Our target was the small ubiquitin-related modifier, or SUMO, from the orchid Dendrobium.

Target sequence: MASTSSKQDKGKSKKRKGEEIISLKVKSKDGEGEEIIYRVNATSKINELKKDYSNYQSFPINSIDFFFNGREIRDEDTPEQLKMKDGDEIEALIQ

The site lay where a strand, running from I36 to V40, met a helix carrying E48, L49, K51, D52, N55 and Y56. The binder was a nanobody, numbered here sequentially along its chain rather than by an antibody scheme.

Starting nanobody: EVQLVESGGGLVQPGGSLTLSCAASGSISSYSTMAWYRQAPGKKRELVAGIHSDGAESYADSVKGRFTISRDNAKNSVYLQMNSLRAEDTAVYYCAVSSTWGAIAEHWGQGTLVTVSS

Structure prediction before any mutation:
């Protein structure tokens, strides 16, 4: 972002690549578990959230799958790769 | 040995604010996650907010938008800014650390009481 004269182009904010922070809500698919809001870099692997979520819910990590729009999130997926936006929801299935 | 000391708790009116602090004595460089938990009488201890060394934050949905966690590595401290407090926020608040994402908390403070009451 240029600092002089505030060069905001029409209608679009500018962000540094790899520094977008988004909020994602994780909730269980059955709708009864606790919901956790994560603020993460859009280039971070979502699998790291699975580790955190399983700890807070006291479930083994291998018992949790994450889904976005009905599709399973893979270990290496990032919010940017899946085109997630601020406020999007991840569904956790606990088996 | 790491010791965690919470402070900043007290009695506050609904709608009020408090800042909780957790100061670590000893080295915390091997712990990547610091978090606040709370426990109200007769309830399970629950996550309030966490912060990871890469800057990622987590919040219970019930406090999102009202509470903010932050970390000051130079002071070996983590903070919880609590705004718009409600009676249901009344609890003992505990600071905790763990060595990785998803690790069970390895050290706990003794807690600081927050009471939200008219």
């Amino acid at each position: 972002m240029a600092s002089t004269s505030s060069k905001q182009d029409k209608g679009k904010s500018k962000k540094r690549k790899g520094e977008e922070i988004i909020s994602l809500k994780v909730k269980s698919k059955d709708g009864e578990g606790e919901e956790i809001i994560y603020r993460v870099n859009a280039t971070s692997k979502i699998n790291e959230l699975k580790k955190d979520y399983s700890n807070y819910q006291s479930f083994p990590i291998n018992s949790i799958d994450f889904f976005f729009n009905g599709r399973e999130i893979r270990d290496e997926d990032t919010p940017e790769q899946l085109k997630m936006k601020d406020g999007d929801e991840i569904e956790a299935l606990i088996q | 040995e790491v010791q965690l000391v919470e402070s900043g708790g007290g009695l506050v009116q609904p709608g009020g604010s408090l800042t909780l602090s957790c100061a670590a004595s000893g080295s915390i460089s091997s712990y990547s996650t610091m978090a606040w938990y709370r426990q109200a009488p007769g309830k399970k201890r629950e996550l309030v907010a966490g912060i990871h060394s890469d800057g990622a934050e987590s919040y219970a949905d019930s406090v999102k938008g009202r509470f903010t966690i932050s970390r000051d590595n130079a002071k070996n401290s983590v903070y919880l800014q609590m705004n718009s407090l409600r009676a249901e926020d009344t609890a003992v608040y505990y600071c905790a650390v763990s060595s990785t994402w998803g690790a069970i908390a390895e050290h706990w403070g003794q807690g600081t009481l927050v009471t939200v009451s008219s």

At the outset, the binder's E57 and Y59 in CDR2, along with framework residue D61, made backbone hydrogen bonds to the target's R39, I37 and E35, while CDR3 reached the helix. Each variant was built on the best design so far, which we'll call the template, and compared with it. All structures and effects on binding were computed rather than measured, so they may be mistaken.

## Variant 1: W101I

We begin in CDR3 with W101I, which ranked worse than the starting design. The tryptophan had rested against the target's D52, and with isoleucine the nanobody could not be placed reliably. Losing the broad ring may have removed support that this template needed.

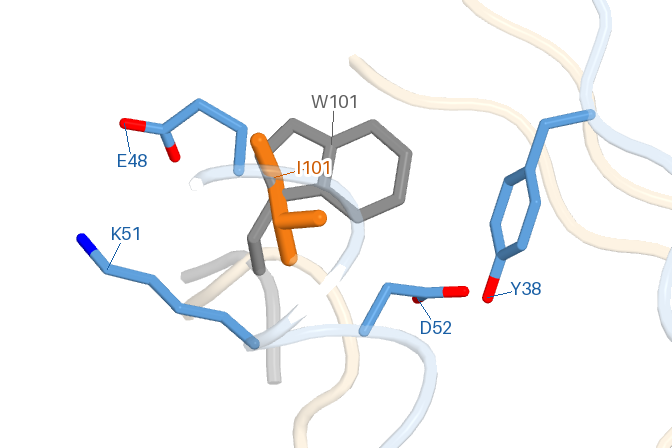
W101I laid onto the earlier pose, with the old side chain gray, the new one orange, and target residues Y38, E48, K51 and D52 blue. In every panel, a dashed line is a polar contact in that particular model; only those that persist from model to model count as bonds in the text.

## Variant 2: T33D and G50T

Pairing T33D in CDR1 with G50T in CDR2 was expected to hurt binding. Both original residues had only grazed the target's Y56, and the variant gave no dependable complex. A new charge or extra bulk beside that ring may have been unwelcome, but neither mutation was tested alone.

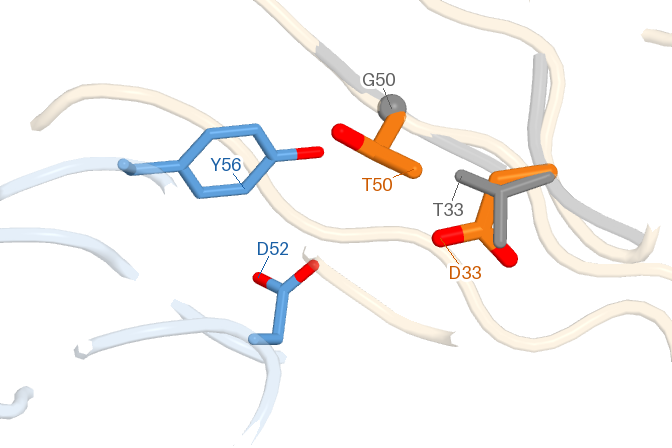
T33D and G50T laid onto the earlier pose, with target residues D52 and Y56.

## Variant 3: A56M

With A56M in CDR2, the design ranked far better. Alanine had scarcely reached the target's R39 and V40, whereas methionine packed against Y38, V40, L49 and D52. Its long, flexible, nonpolar side chain apparently filled a largely hydrophobic pocket between strand and helix. This became the template.

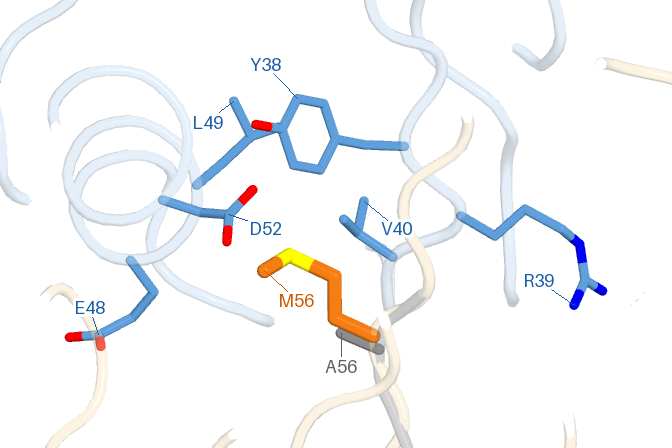
A56M among target residues Y38, V40, L49 and D52.

## Variant 4: H52Y

H52Y, also in CDR2, ranked far worse. Histidine had made only glancing contact with the target's D52. Tyrosine packed against it and formed a hydrogen bond, and the binder's Y59 gained contact with the target's R39. Those additions looked favorable and did not explain the loss.

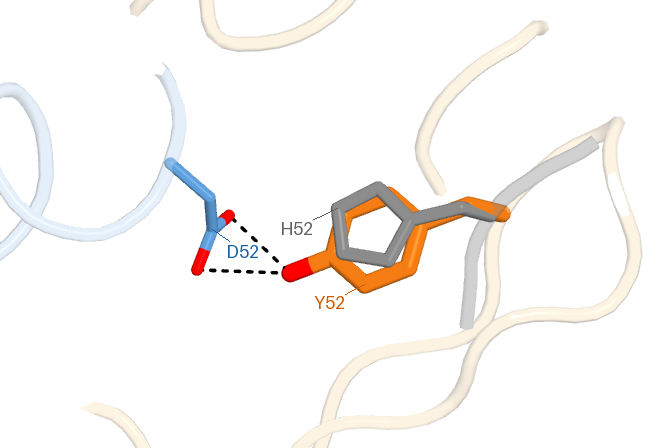
H52Y beside the target's D52.

## Variant 5: H52R

Arginine at the same position, H52R, was expected to hurt. It traded the light touch on the target's D52 for a salt bridge to E48, while the binder's E57 gained packing on the target's R39. A positive charge complements this acidic patch, but perhaps did not repay the cost of desolvating and ordering a long side chain.

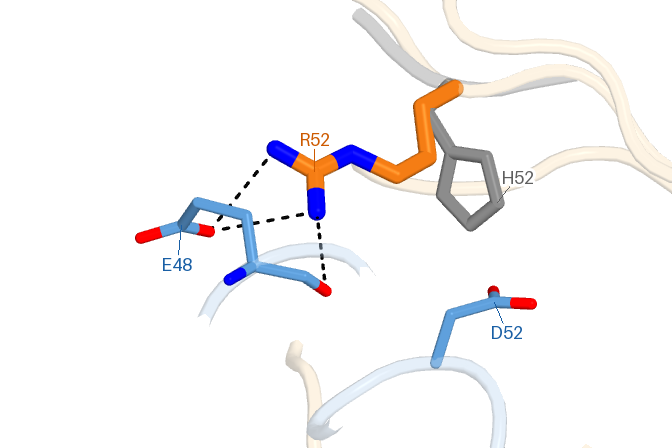
H52R with target residues E48 and D52.

## Variant 6: Y59F

Removing a CDR2 hydroxyl through Y59F left the ranking about where it was. Phenylalanine kept the backbone hydrogen bond to the target's I37 and added packing against R39. The hydroxyl seemed dispensable, but with no clear gain the template kept its tyrosine.

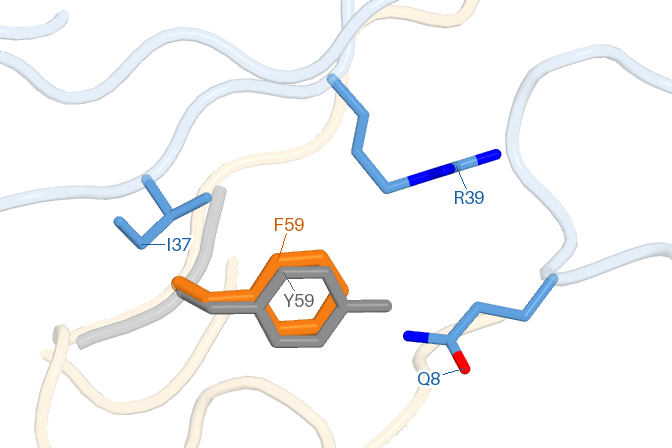
Y59F with target residues I37 and R39.

## Variant 7: A103G

A103G in CDR3 was expected to make little difference. Alanine's backbone had hydrogen-bonded to the target's N55, which glycine merely brushed. That suggested the bond contributed little, and the mutation was not kept.

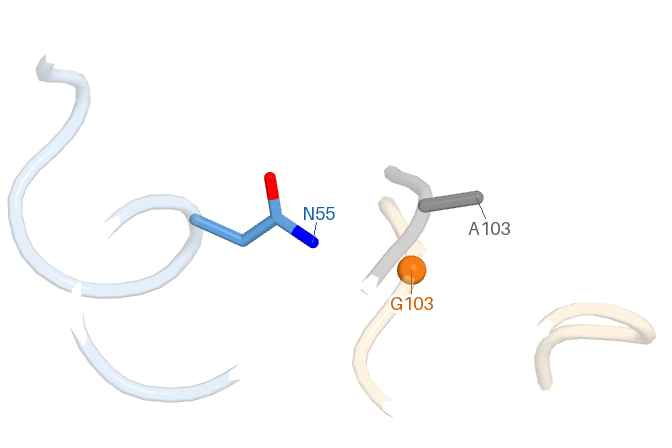
A103G beside the target's N55.

## Variant 8: E57V

Back in CDR2, E57V ranked far worse. Glutamate had held the target's R39 through both a backbone hydrogen bond and a salt bridge. Valine could not supply the charge, a likely reason why no convincing bound arrangement emerged.

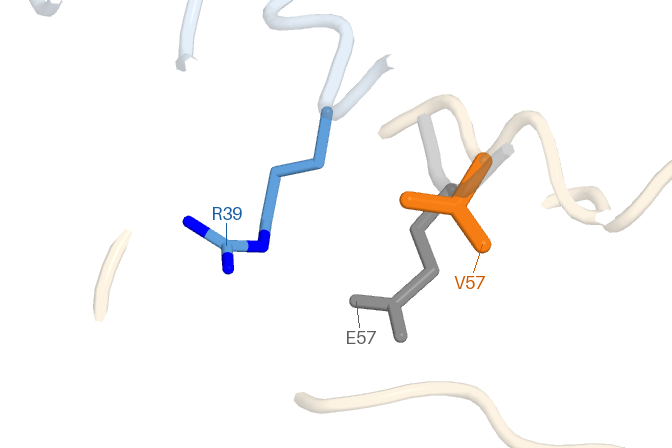
E57V beside the target's R39.

## Variant 9: M56W

M56W was expected to hurt badly. Methionine had nestled among the target's Y38, V40, L49 and D52, but with tryptophan the binder's placement became uncertain. The rigid double ring was probably too bulky for that space.

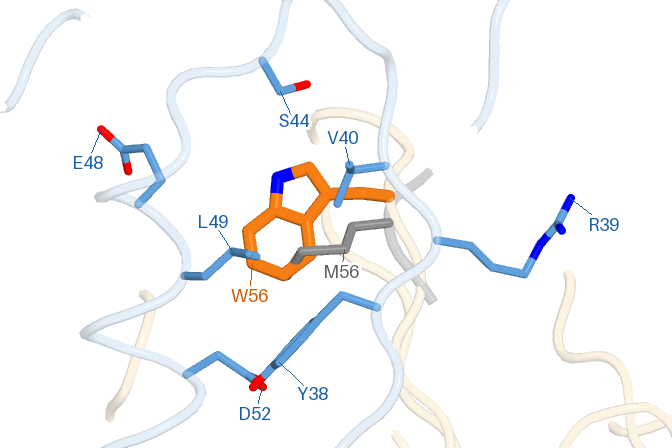
M56W with target residues Y38, V40, L49 and D52.

## Variant 10: M56I

What about M56I? It ranked far worse, and methionine's packing between strand and helix gave way to an unreliable model. Isoleucine is hydrophobic and similar in size, so shape was the likely difficulty: it branches next to the backbone and has less reach.

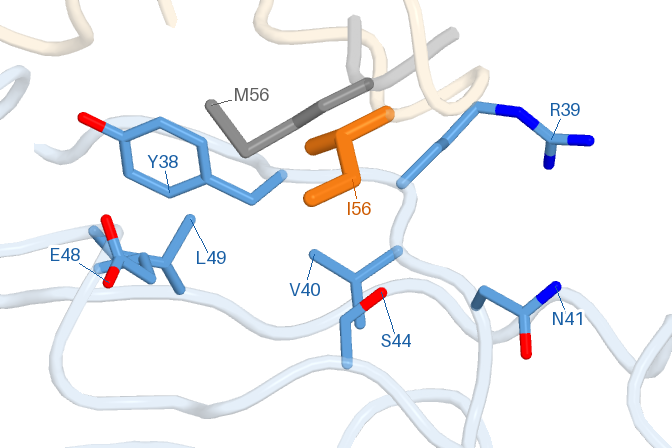
M56I with target residues Y38, V40, E48 and L49.

## Variant 11: Y59L

Y59L ranked about level with the template and was not adopted. Leucine preserved tyrosine's backbone hydrogen bond to the target's I37. Together with Y59F, this suggested that the main chain did the work here and an aromatic ring was optional.

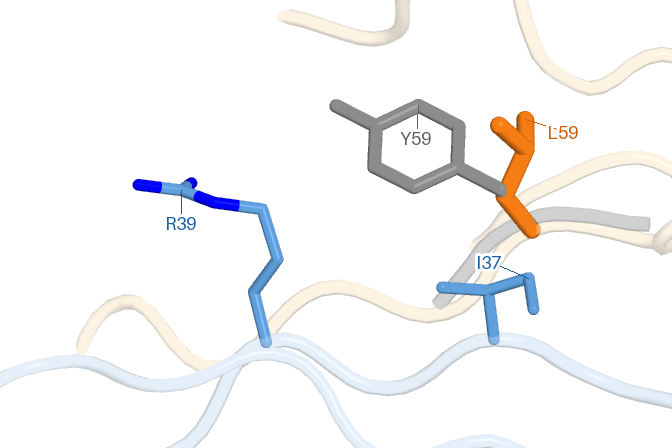
Y59L with target residues I37 and R39.

## Variant 12: M56Y

The mutation M56Y produced a far worse ranking. Where methionine had fitted against the target's Y38, V40, L49 and D52, tyrosine yielded no trustworthy complex. As with tryptophan, a stiff ring presumably could not follow the path of a flexible chain.

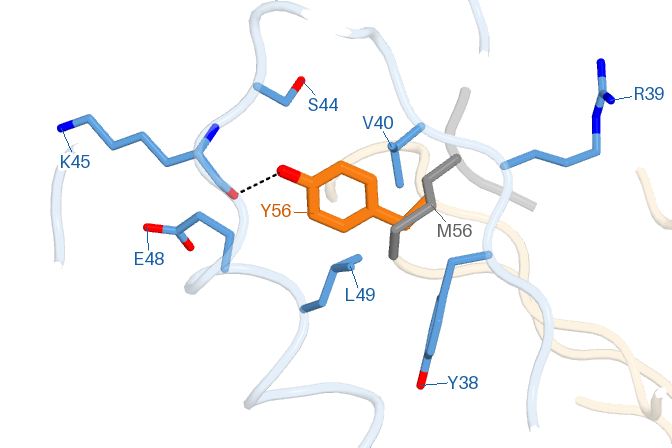
M56Y with target residues Y38, V40, E48 and L49.

## Variant 13: E57I

E57I was expected to hurt a great deal. The glutamate that had paired with the target's R39 was gone, and the binding mode was left in doubt. Isoleucine and valine are both uncharged and branched near the backbone, so lost charge was a plausible cause, though shape could have contributed.

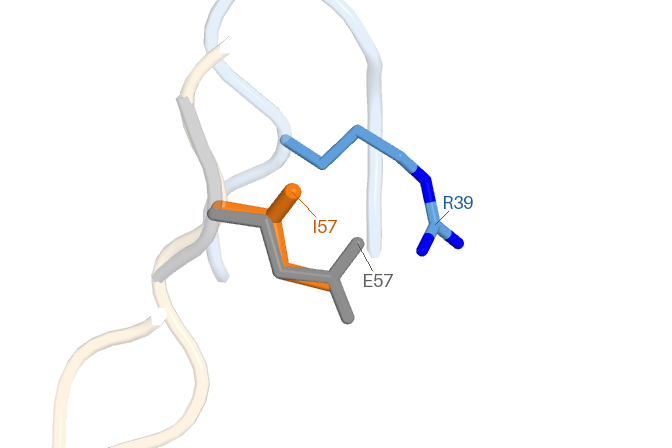
E57I beside the target's R39.

## Variant 14: I104P and A105M

Two CDR3 mutations, I104P and A105M, together ranked better and entered the template. Position 104 only skimmed the target's N55 before and after, and position 105 had no lasting target contact in either form. Elsewhere, the binder's D61 gained packing on the target's I37. Proline may have stiffened the loop usefully, but the contacts offered little explanation, and neither mutation could be credited alone.

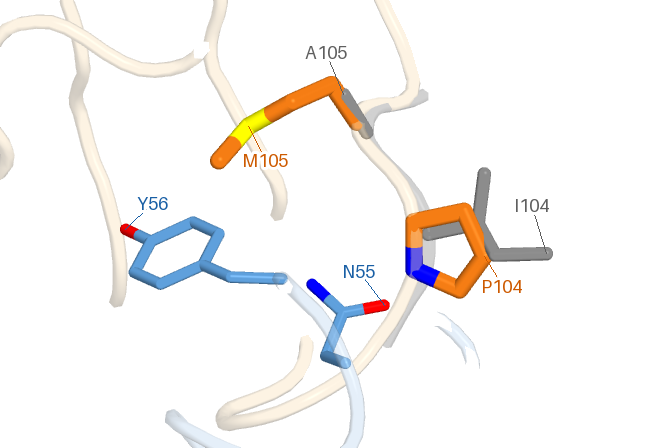
I104P and A105M with target residues N55 and Y56.

## Variant 15: W101I

On this template, W101I was expected to help, and it was carried forward. Tryptophan had by now shifted, lying against the target's E48 and K51 and hydrogen-bonding to the E48 backbone. Isoleucine gave up those contacts and packed against D52.

Recall that the same mutation had ranked worse at the start. Perhaps M56, the altered CDR3, or both now provided enough support for a smaller side chain to settle on the helix.

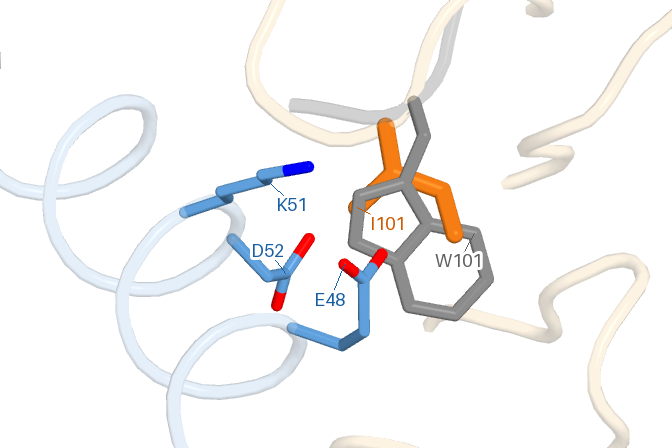
W101I with target residues E48, K51 and D52.

## Variant 16: H52Y

H52Y also returned, and this time the ranking was essentially unchanged. Histidine already leaned on the target's D52, and tyrosine kept that contact while adding a hydrogen bond. Once again the extra bond brought no predicted gain, so histidine stayed. The contacts did not reveal why the earlier penalty had vanished.

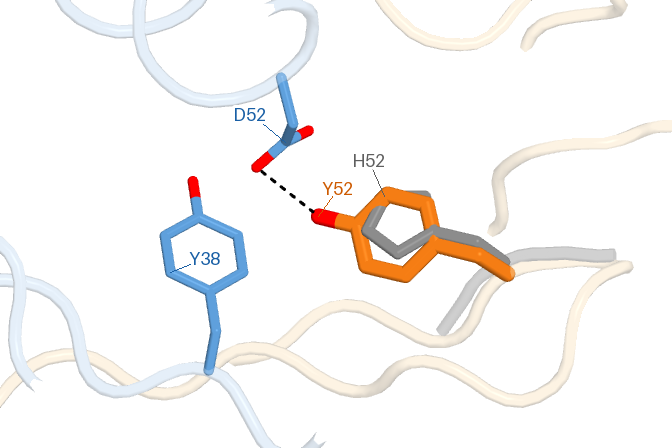
H52Y with target residues Y38 and D52.

## Variant 17: M56A

Restoring the original alanine with M56A ranked far worse. Packing against the target's Y38, V40 and L49 dwindled to faint contact with R39 and V40. Even with the revised CDR3, the design evidently depended on filling that pocket, and methionine remained.

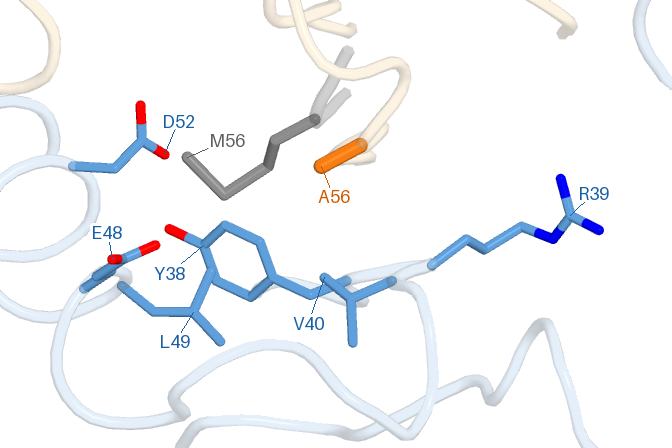
M56A with target residues Y38, R39, V40 and L49.

## The design and its lessons

The best design overall was variant 15, carrying A56M, W101I, I104P and A105M. It ranked far better than the start, and its interface was predicted with confidence.

Final nanobody: EVQLVESGGGLVQPGGSLTLSCAASGSISSYSTMAWYRQAPGKKRELVAGIHSDGMESYADSVKGRFTISRDNAKNSVYLQMNSLRAEDTAVYYCAVSSTIGAPMEHWGQGTLVTVSS

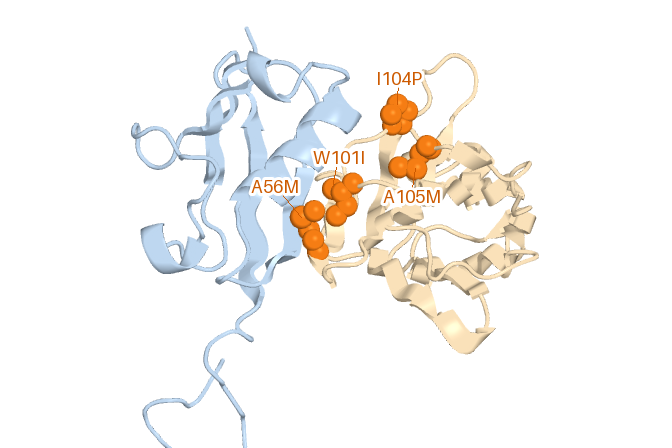
The whole final complex, with the target pale blue, the binder pale orange, and side chains that differ from the start as orange spheres.

So what did the predictions favor? Above all, they favored a slender, flexible hydrophobic side chain at binder position 56, reaching the target's Y38, V40 and L49, with a glutamate at 57 paired to the target's R39. Backbone pairing continued through binder position 59, where tyrosine, phenylalanine and leucine served about equally. The binder's L47 against the target's Y56, and its D61 salt bridge to K25, persisted but were never tested by mutation.

Along the helix, preferences depended on context. Isoleucine at binder position 101 was favored once M56, P104 and M105 were present, and neither tyrosine nor arginine improved on the binder's H52, despite new polar contacts. The predictions argued against combining T33D with G50T, and more strongly against branched hydrophobic residues at 57 or replacing the methionine at 56 with something tiny, branched or aromatic.